# A nanobody against a PepSY domain-containing protein

The target was a PepSY domain-containing protein from the Bacteroidota/Chlorobiota group.

Target sequence: MLDVKEATQVALSYFEDLYGEDAFSNVLLEEVEREEEDDTPYWLITIGFTETESEGPMGSLASNRRYKRFKVDAETGEVLSMKIRSVKNA

Starting nanobody, numbered sequentially along the chain: QVQLVETGGGLVQAGGSLRLSCAASGRSISLLNMAWFRQAPGTEREFVALIGLGDETDYADSVKGRFVISRDNDKNMAYLQMNSLKSEDTAIYYCGARPIYRADDFRPPSEVDYWGQGTQVTVSS

Predicted structure:
Amino acid sequence: MLDVKEATQVALSYFEDLYGEDAFSNVLLEEVEREEEDDTPYWLITIGFTETESEGPMGSLASNRRYKRFKVDAETGEVLSMKIRSVKNA
Amino acid sequence: QVQLVETGGGLVQAGGSLRLSCAASGRSISLLNMAWFRQAPGTEREFVALIGLGDETDYADSVKGRFVISRDNDKNMAYLQMNSLKSEDTAIYYCGARPIYRADDFRPPSEVDYWGQGTQVTVSS
Repeated sequence: MLDVKEATQVALSYFEDLYGEDAFSNVLLEEVEREEEDDTPYWLITIGFTETESEGPMGSLASNRRYKRFKVDAETGEVLSMKIRSVKNA
Repeated sequence: QVQLVETGGGLVQAGGSLRLSCAASGRSISLLNMAWFRQAPGTEREFVALIGLGDETDYADSVKGRFVISRDNDKNMAYLQMNSLKSEDTAIYYCGARPIYRADDFRPPSEVDYWGQGTQVTVSS
């Protein structure tokens, strides 16, 4: 059974493998939730980051941070999904 | 990209001990499954030991109780402590790695994503 530290390491490993270690800056653990679905426990790990070369036309926005939410099976450590996480819910 | 460099090989008398080191660069070792393999002349590369998520370890039967795999995340190093060495342990030893999110067993050499160049261990009688 993965604890929160292990689940975060899995999510970071997945993120860095897909994007490369230097593709983004300010890579931070933003949110952690433990959930259960059909008696299967999982972790929801939200990684926040800033693109290293994101100063294009949209670079003038007050926040240049983006977020990915990883669903990690707490028993196996499998990354079940990675989804865009938006913090601007209205 | 991950680069792996093995050190610590050499000549040792049977019954002796040796510690191999694997320096990783390009990625934090805390995000990798790490393993040691070895290859004697005329044979295929074979699994020796692995250390993965939660510092869980596994060993080939031929080395259980004699070899200890470990790692130091602060130094980005993996280690293989080899005790009670036998002439049959003579081989080139390779460090191997794979990202920890891959849940598959990576004991087969074909499942290893990154290889070092190897270091020679020779056990004399």

All structures and effects on binding described here were computed, and none has been tested by experiment.

## The CDR1 and CDR3 loops

In the first trial, changing the binder's asparagine 33 to aspartate appeared to impair predicted binding. Asn33, in CDR1, had made no steady contact with the target, yet the Asp33 variant could not be placed reliably. A new negative charge may have been unwelcome near an acidic target surface, but the contacts offered no explanation.

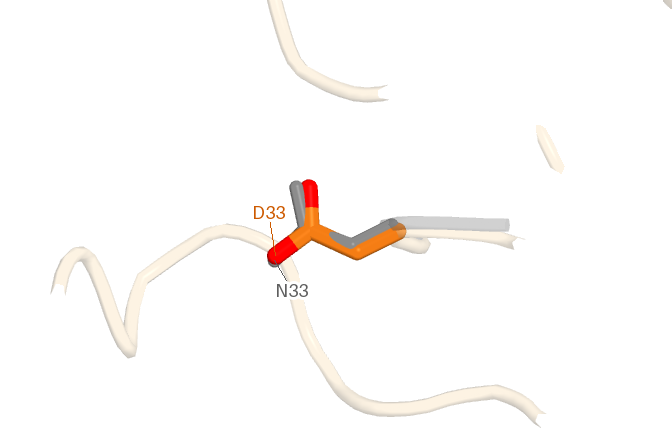
Asparagine 33 to aspartate, with the old side chain gray and the new one orange; target residues, blue in these close-ups, are too distant to appear here. The close-ups each come from a single predicted structure, whose polar contacts are dashed; a bond that most other predictions lack is treated as absent in the text.

The next variant combined proline 99 to aspartate with isoleucine 100 to threonine, and its predicted binding was weaker than that of the working design, still the starting sequence. In CDR3, Pro99 had only grazed the target's Ser13 and Asp17, while Ile100 had packed against Val10 and Ser13 and made a backbone hydrogen bond to that serine. No convincing complex remained. A carboxylate near Asp17, a looser loop or the loss of hydrophobic surface could each have been responsible.

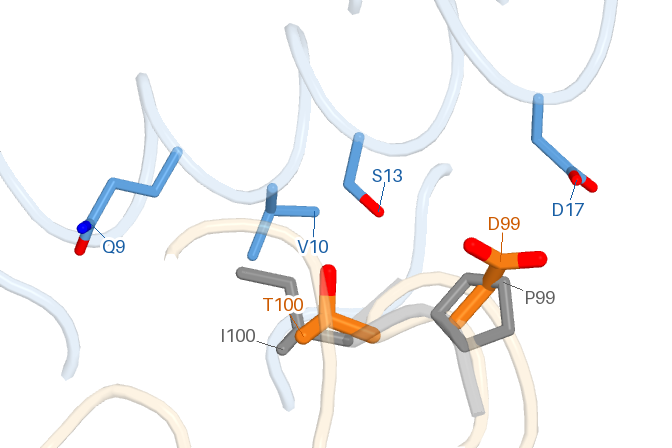
Proline 99 to aspartate and isoleucine 100 to threonine, laid onto the earlier pose beside the target's Gln9, Val10, Ser13 and Asp17.

With leucine 31 changed to glutamine, the binder was predicted to underperform the working design. Leu31 in CDR1 had lain against Gln9, Leu12 and Ser13 on the target's helix, with a backbone hydrogen bond to Ser13. Glutamine left the binding mode uncertain, perhaps because its polar amide was a poor partner for the target's Leu12.

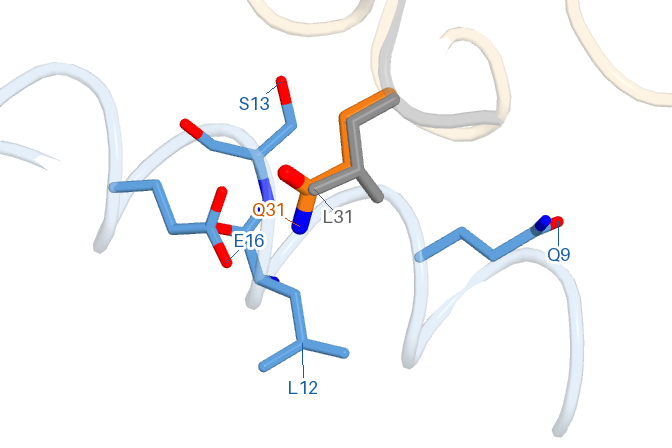
Leucine 31 to glutamine, laid onto the earlier pose near the target's Gln9, Leu12, Ser13 and Glu16.

The binder bearing leucine 31 to valine also fell short of the working design in the predictions, again without a dependable pose. Valine kept the hydrophobic character but is shorter and branches next to the backbone. The contact with the target's Gln9, Leu12 and Ser13 therefore seemed to need leucine's reach and shape as well as its nonpolar surface.

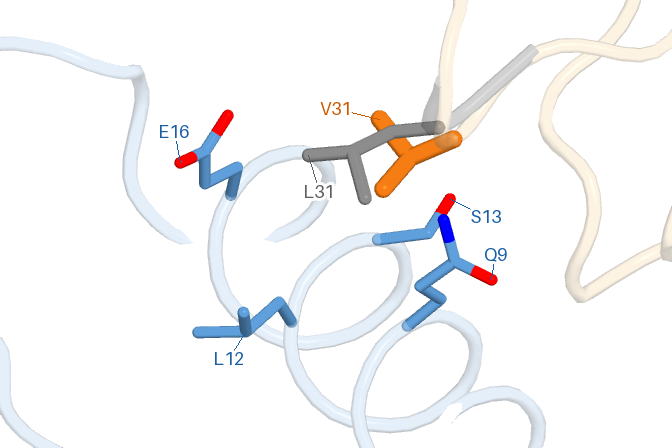
Leucine 31 to valine, superposed on the earlier pose with the target's Gln9, Leu12, Ser13 and Glu16.

Changing tyrosine 101 to arginine was expected to weaken the complex. This CDR3 tyrosine had packed on the target's Ser13, Tyr14 and Asp17 and hydrogen-bonded to the aspartate. Arginine might in principle have paired with Asp17, but no well-defined complex emerged, suggesting that a flexible, charged chain could not replace the ring.

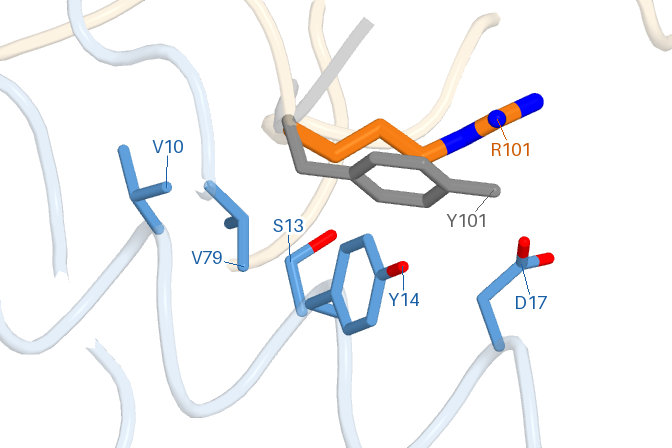
Tyrosine 101 to arginine, with the target's Val10, Ser13, Tyr14 and Asp17.

Relative to the working design, glycine 26 to leucine together with leucine 31 to arginine made a poorer predicted binder. Gly26 in CDR1 had merely brushed the target's Glu21, and the variant had no reliable placement. Losing the Leu31 packing was a plausible cause, given the earlier substitutions there, although position 26 could have contributed.

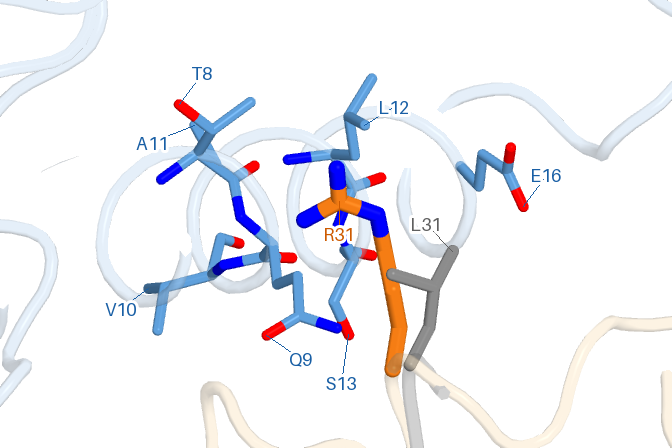
Leucine 31 to arginine, laid onto the earlier pose among target residues including Gln9, Leu12, Ser13 and Glu16.

## CDR3 and the target surface around it

Substituting glutamate 111 to asparagine appeared to improve predicted binding. Neither side chain at this CDR3 position touched the target steadily, but contacts appeared elsewhere: the binder's Leu31 reached the target's Glu16, Pro99 packed on Asp17, and Tyr101 extended to Val10. The effect was presumably indirect, through a shift in the loop or less negative charge facing an acidic partner. Asn111 was carried into the working design.

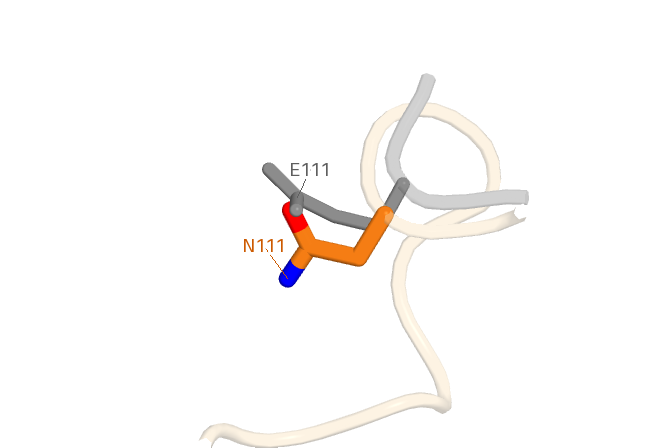
Glutamate 111 to asparagine, with no target residue near enough to be drawn.

For the tyrosine 101 to phenylalanine variant, predicted binding was on par with the new working design. Phe101 still packed on the target's Ser13, Tyr14 and Asp17, while giving up the Val10 contact and the hydrogen bond to Asp17. The hydroxyl thus seemed dispensable as long as the ring stayed. The working design kept tyrosine.

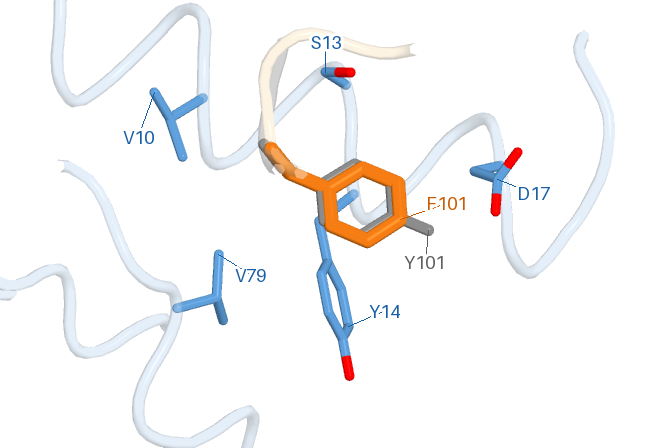
Tyrosine 101 to phenylalanine, beside the target's Val10, Ser13, Tyr14 and Asp17.

Another trial took tyrosine 101 to histidine, which matched the working design in predicted binding. His101 preserved the packing on the target's Val10, Ser13, Tyr14 and Asp17. It lost the hydrogen bond to Asp17 but bonded to Ser13, through both backbone and side chain, and to the backbone of Tyr14. A smaller, more polar ring apparently served equally well, and Tyr101 stayed.

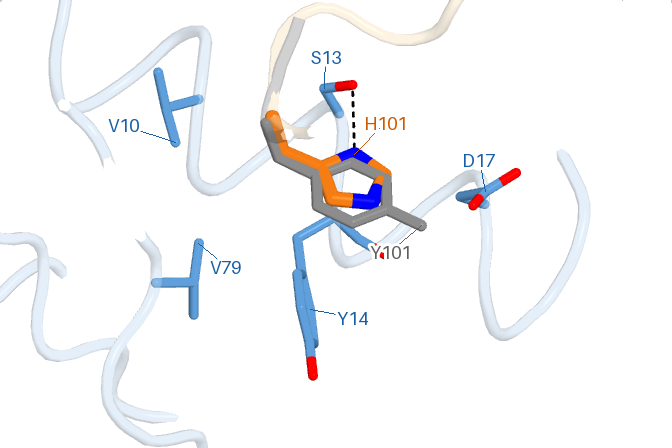
Tyrosine 101 to histidine, against the target's Val10, Ser13, Tyr14 and Asp17.

The binder bearing alanine 103 to arginine was predicted to outperform the working design by a wide margin. From CDR3, Ala103 had scarcely reached Thr76 and Glu78 in a target loop. Arg103 hydrogen-bonded to the backbone of Thr76 and packed against Gly77. Its length and hydrogen-bond donors probably gave the binder an anchor beyond the helix; no salt bridge to Glu78 was seen. Arg103 joined Asn111 in the working design.

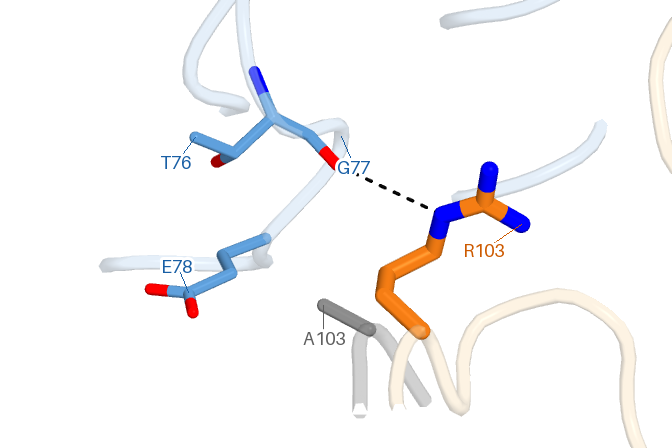
Alanine 103 to arginine, next to the target's Thr76, Gly77 and Glu78.

Changing tyrosine 101 to valine was expected to weaken the complex severely. In the working design, Tyr101 had covered the target's Val10, Ser13, Tyr14 and Asp17, with a backbone hydrogen bond to Ser13 and a side-chain bond to Asp17. With valine, no trustworthy arrangement was found. Since phenylalanine and histidine were tolerated and arginine and valine were not, a flat aromatic ring was the likely requirement.

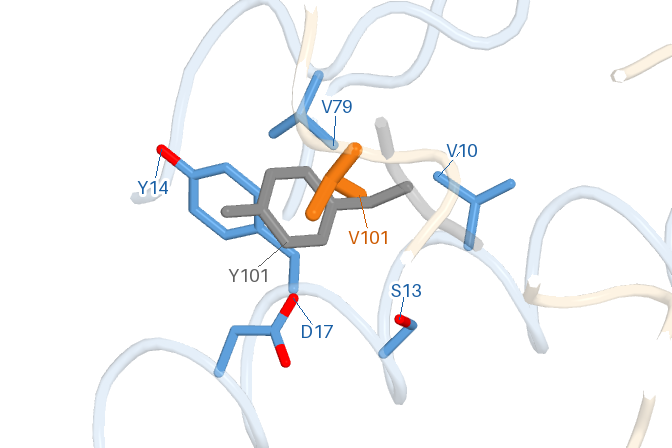
Tyrosine 101 to valine, with the target's Val10, Ser13, Tyr14 and Asp17.

## CDR1, CDR2 and CDR3 along the target helix

Relative to the working design, serine 30 to asparagine gave an equivalent predicted binder. Both residues at this CDR1 position made a backbone hydrogen bond to the target's Gln9. A main-chain contact can survive a change of side chain, which probably explained the tolerance. Ser30 was retained.

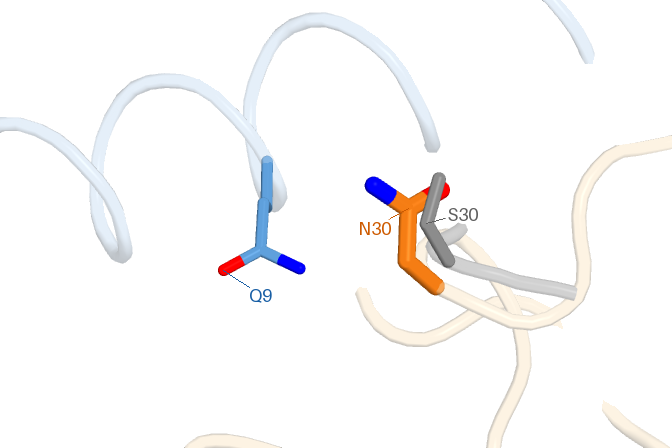
Serine 30 to asparagine, beside the target's Gln9.

Leucine 53 to asparagine, paired with isoleucine 100 to leucine, appeared to impair predicted binding greatly. Leu53 in CDR2 had packed on the target's Leu2, Glu6, Gln9 and Val10, while Ile100 had rested on Ser13 and bonded to it through the backbone. The variant settled into no clear pose. A short polar amide seemed ill suited to Leu2 and Val10, but this trial alone could not apportion the loss.

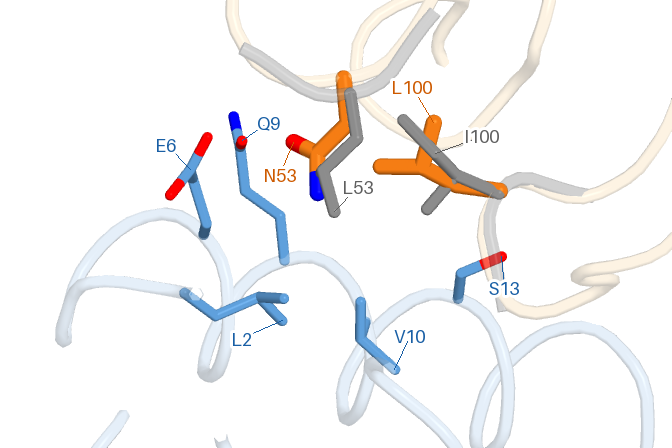
Leucine 53 to asparagine and isoleucine 100 to leucine, with the target's Leu2, Glu6, Gln9, Val10 and Ser13.

In the arginine 27 to histidine variant, predicted binding was level with the working design. Arg27 in CDR1 had formed a salt bridge with the target's Asp17. His27 instead packed on and hydrogen-bonded to Glu16, and made a backbone hydrogen bond to Glu21. Elsewhere, the binder's Ile100 packed on the target's Val10, and its Glu56 came close to the like-charged Glu6. These gains and losses may have balanced, and Arg27 remained.

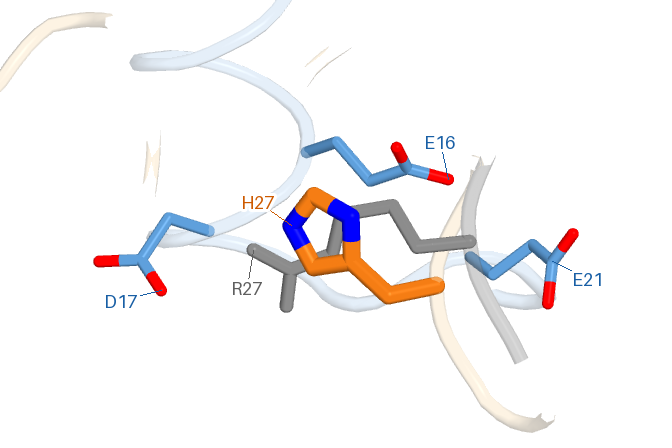
Arginine 27 to histidine, near the target's Glu16, Asp17 and Glu21.

The substitution set of leucine 53 to methionine and isoleucine 100 to leucine was predicted to underperform the working design. Met53 kept contact with the target's Leu2, Glu6 and Val10 but lost Gln9. Leu100 packed on Gln9 instead of Ser13, while keeping its backbone bond to the serine. Either change could have caused the decline. This variant differed from the Asn53 one only at position 53, however, and it held a defined pose, which argued for a hydrophobic side chain there.

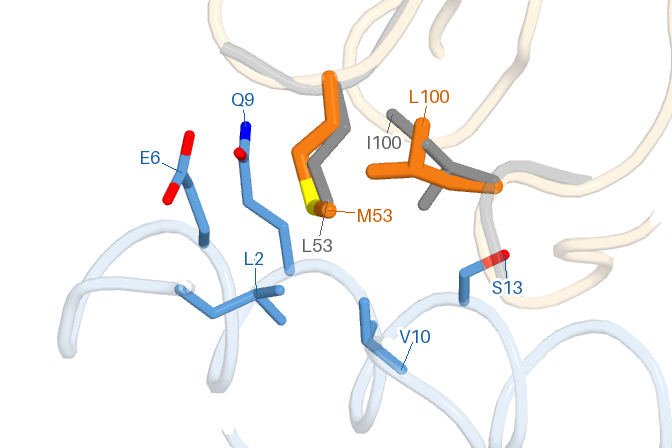
Leucine 53 to methionine and isoleucine 100 to leucine, with the target's Leu2, Glu6, Gln9, Val10 and Ser13.

The binder bearing both arginine 27 to valine and tyrosine 101 to histidine performed like the working design in the predictions. Val27 gave up the salt bridge to the target's Asp17 and only skimmed Glu21. His101 reproduced the tyrosine's packing and its hydrogen bonds to Ser13 and Asp17. This again suggested that the Arg27 salt bridge was not essential. Neither substitution was kept.

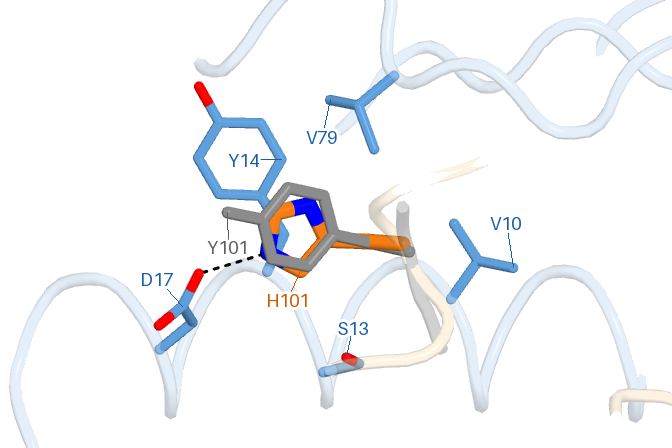
Tyrosine 101 to histidine, alongside the target's Val10, Ser13, Tyr14 and Asp17.

Changing glycine 26 to asparagine was expected to leave the complex essentially unchanged. Like glycine, Asn26 made only glancing contact with the target's Glu21, so the position seemed peripheral, with room for a small polar side chain. The working design kept Gly26.

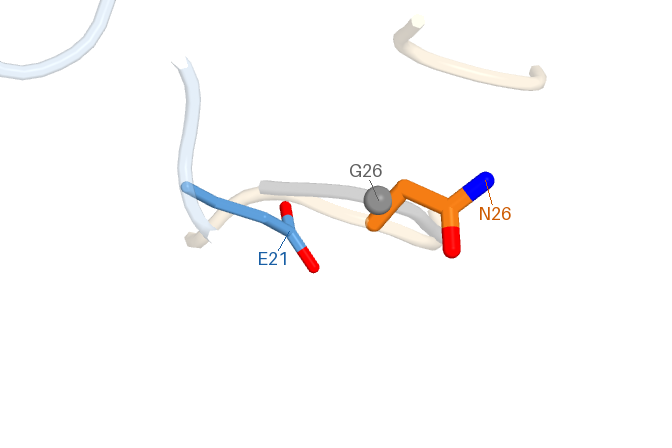
Glycine 26 to asparagine, near the target's Glu21.

Relative to the working design, glutamate 56 to arginine with isoleucine 100 to valine made a better predicted binder. Glu56 in CDR2 had lacked any steady contact, whereas Arg56 formed a salt bridge with the target's Glu6. The binder's Gly54 also gained a backbone hydrogen bond to Glu6, although Leu53 lost its contact with the target's Leu2. Val100 packed on Gln9 instead of Ser13 and kept the backbone bond to that serine. The charge reversal was an attractive explanation, but neither substitution was tried alone. Both were carried forward.

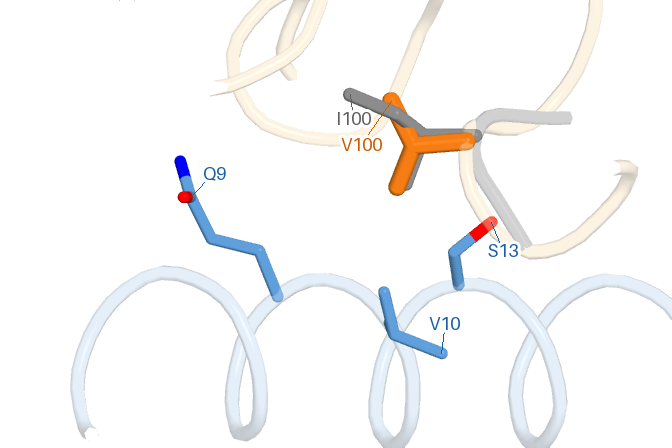
Isoleucine 100 to valine, with the target's Gln9, Val10 and Ser13.

## The complex as a whole

The best design overall combined glutamate 56 to arginine, isoleucine 100 to valine, alanine 103 to arginine and glutamate 111 to asparagine. It was predicted to bind far better than the starting nanobody, with moderate confidence in the modeled interface.

Final sequence: QVQLVETGGGLVQAGGSLRLSCAASGRSISLLNMAWFRQAPGTEREFVALIGLGDRTDYADSVKGRFVISRDNDKNMAYLQMNSLKSEDTAIYYCGARPVYRRDDFRPPSNVDYWGQGTQVTVSS

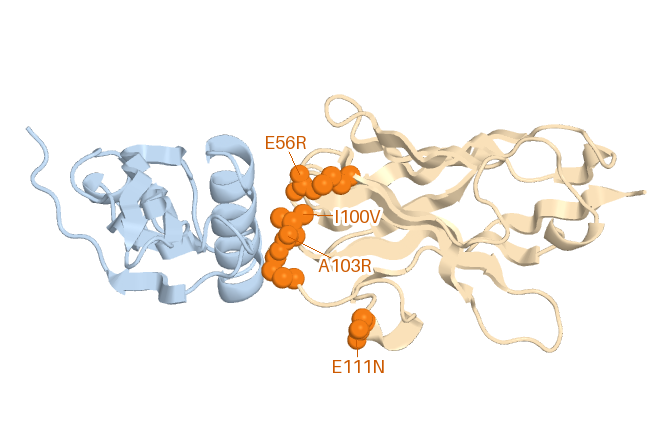
The whole final complex, with the target pale blue, the binder pale orange and the side chains that differ from the start as orange spheres.

The predictions favored a binder that covered the target's helix from Glu6 to Asp17, centered on Ser13, which received backbone hydrogen bonds from binder positions 31, 100 and 101. They favored leucine at 31, against Gln9, Leu12 and Ser13, and an aromatic ring at 101, over Ser13, Tyr14 and Asp17. Position 53 seemed to need a hydrophobic residue, with leucine in the best design. Isoleucine or valine served at 100, though that position was never varied alone.

Around this core, the models favored arginine at binder position 103 to reach the target's Thr76 and Gly77, neutral asparagine over glutamate at 111 and, alongside Val100, arginine at 56 opposite the target's Glu6. Binder positions 26, 27 and 30 tolerated some change without gain. The predictions argued against shortening the side chain at 31 or making it polar, against removing the ring at 101 and, more tentatively, against placing a polar residue at 53 or adding acidic residues to the loops facing this acidic surface.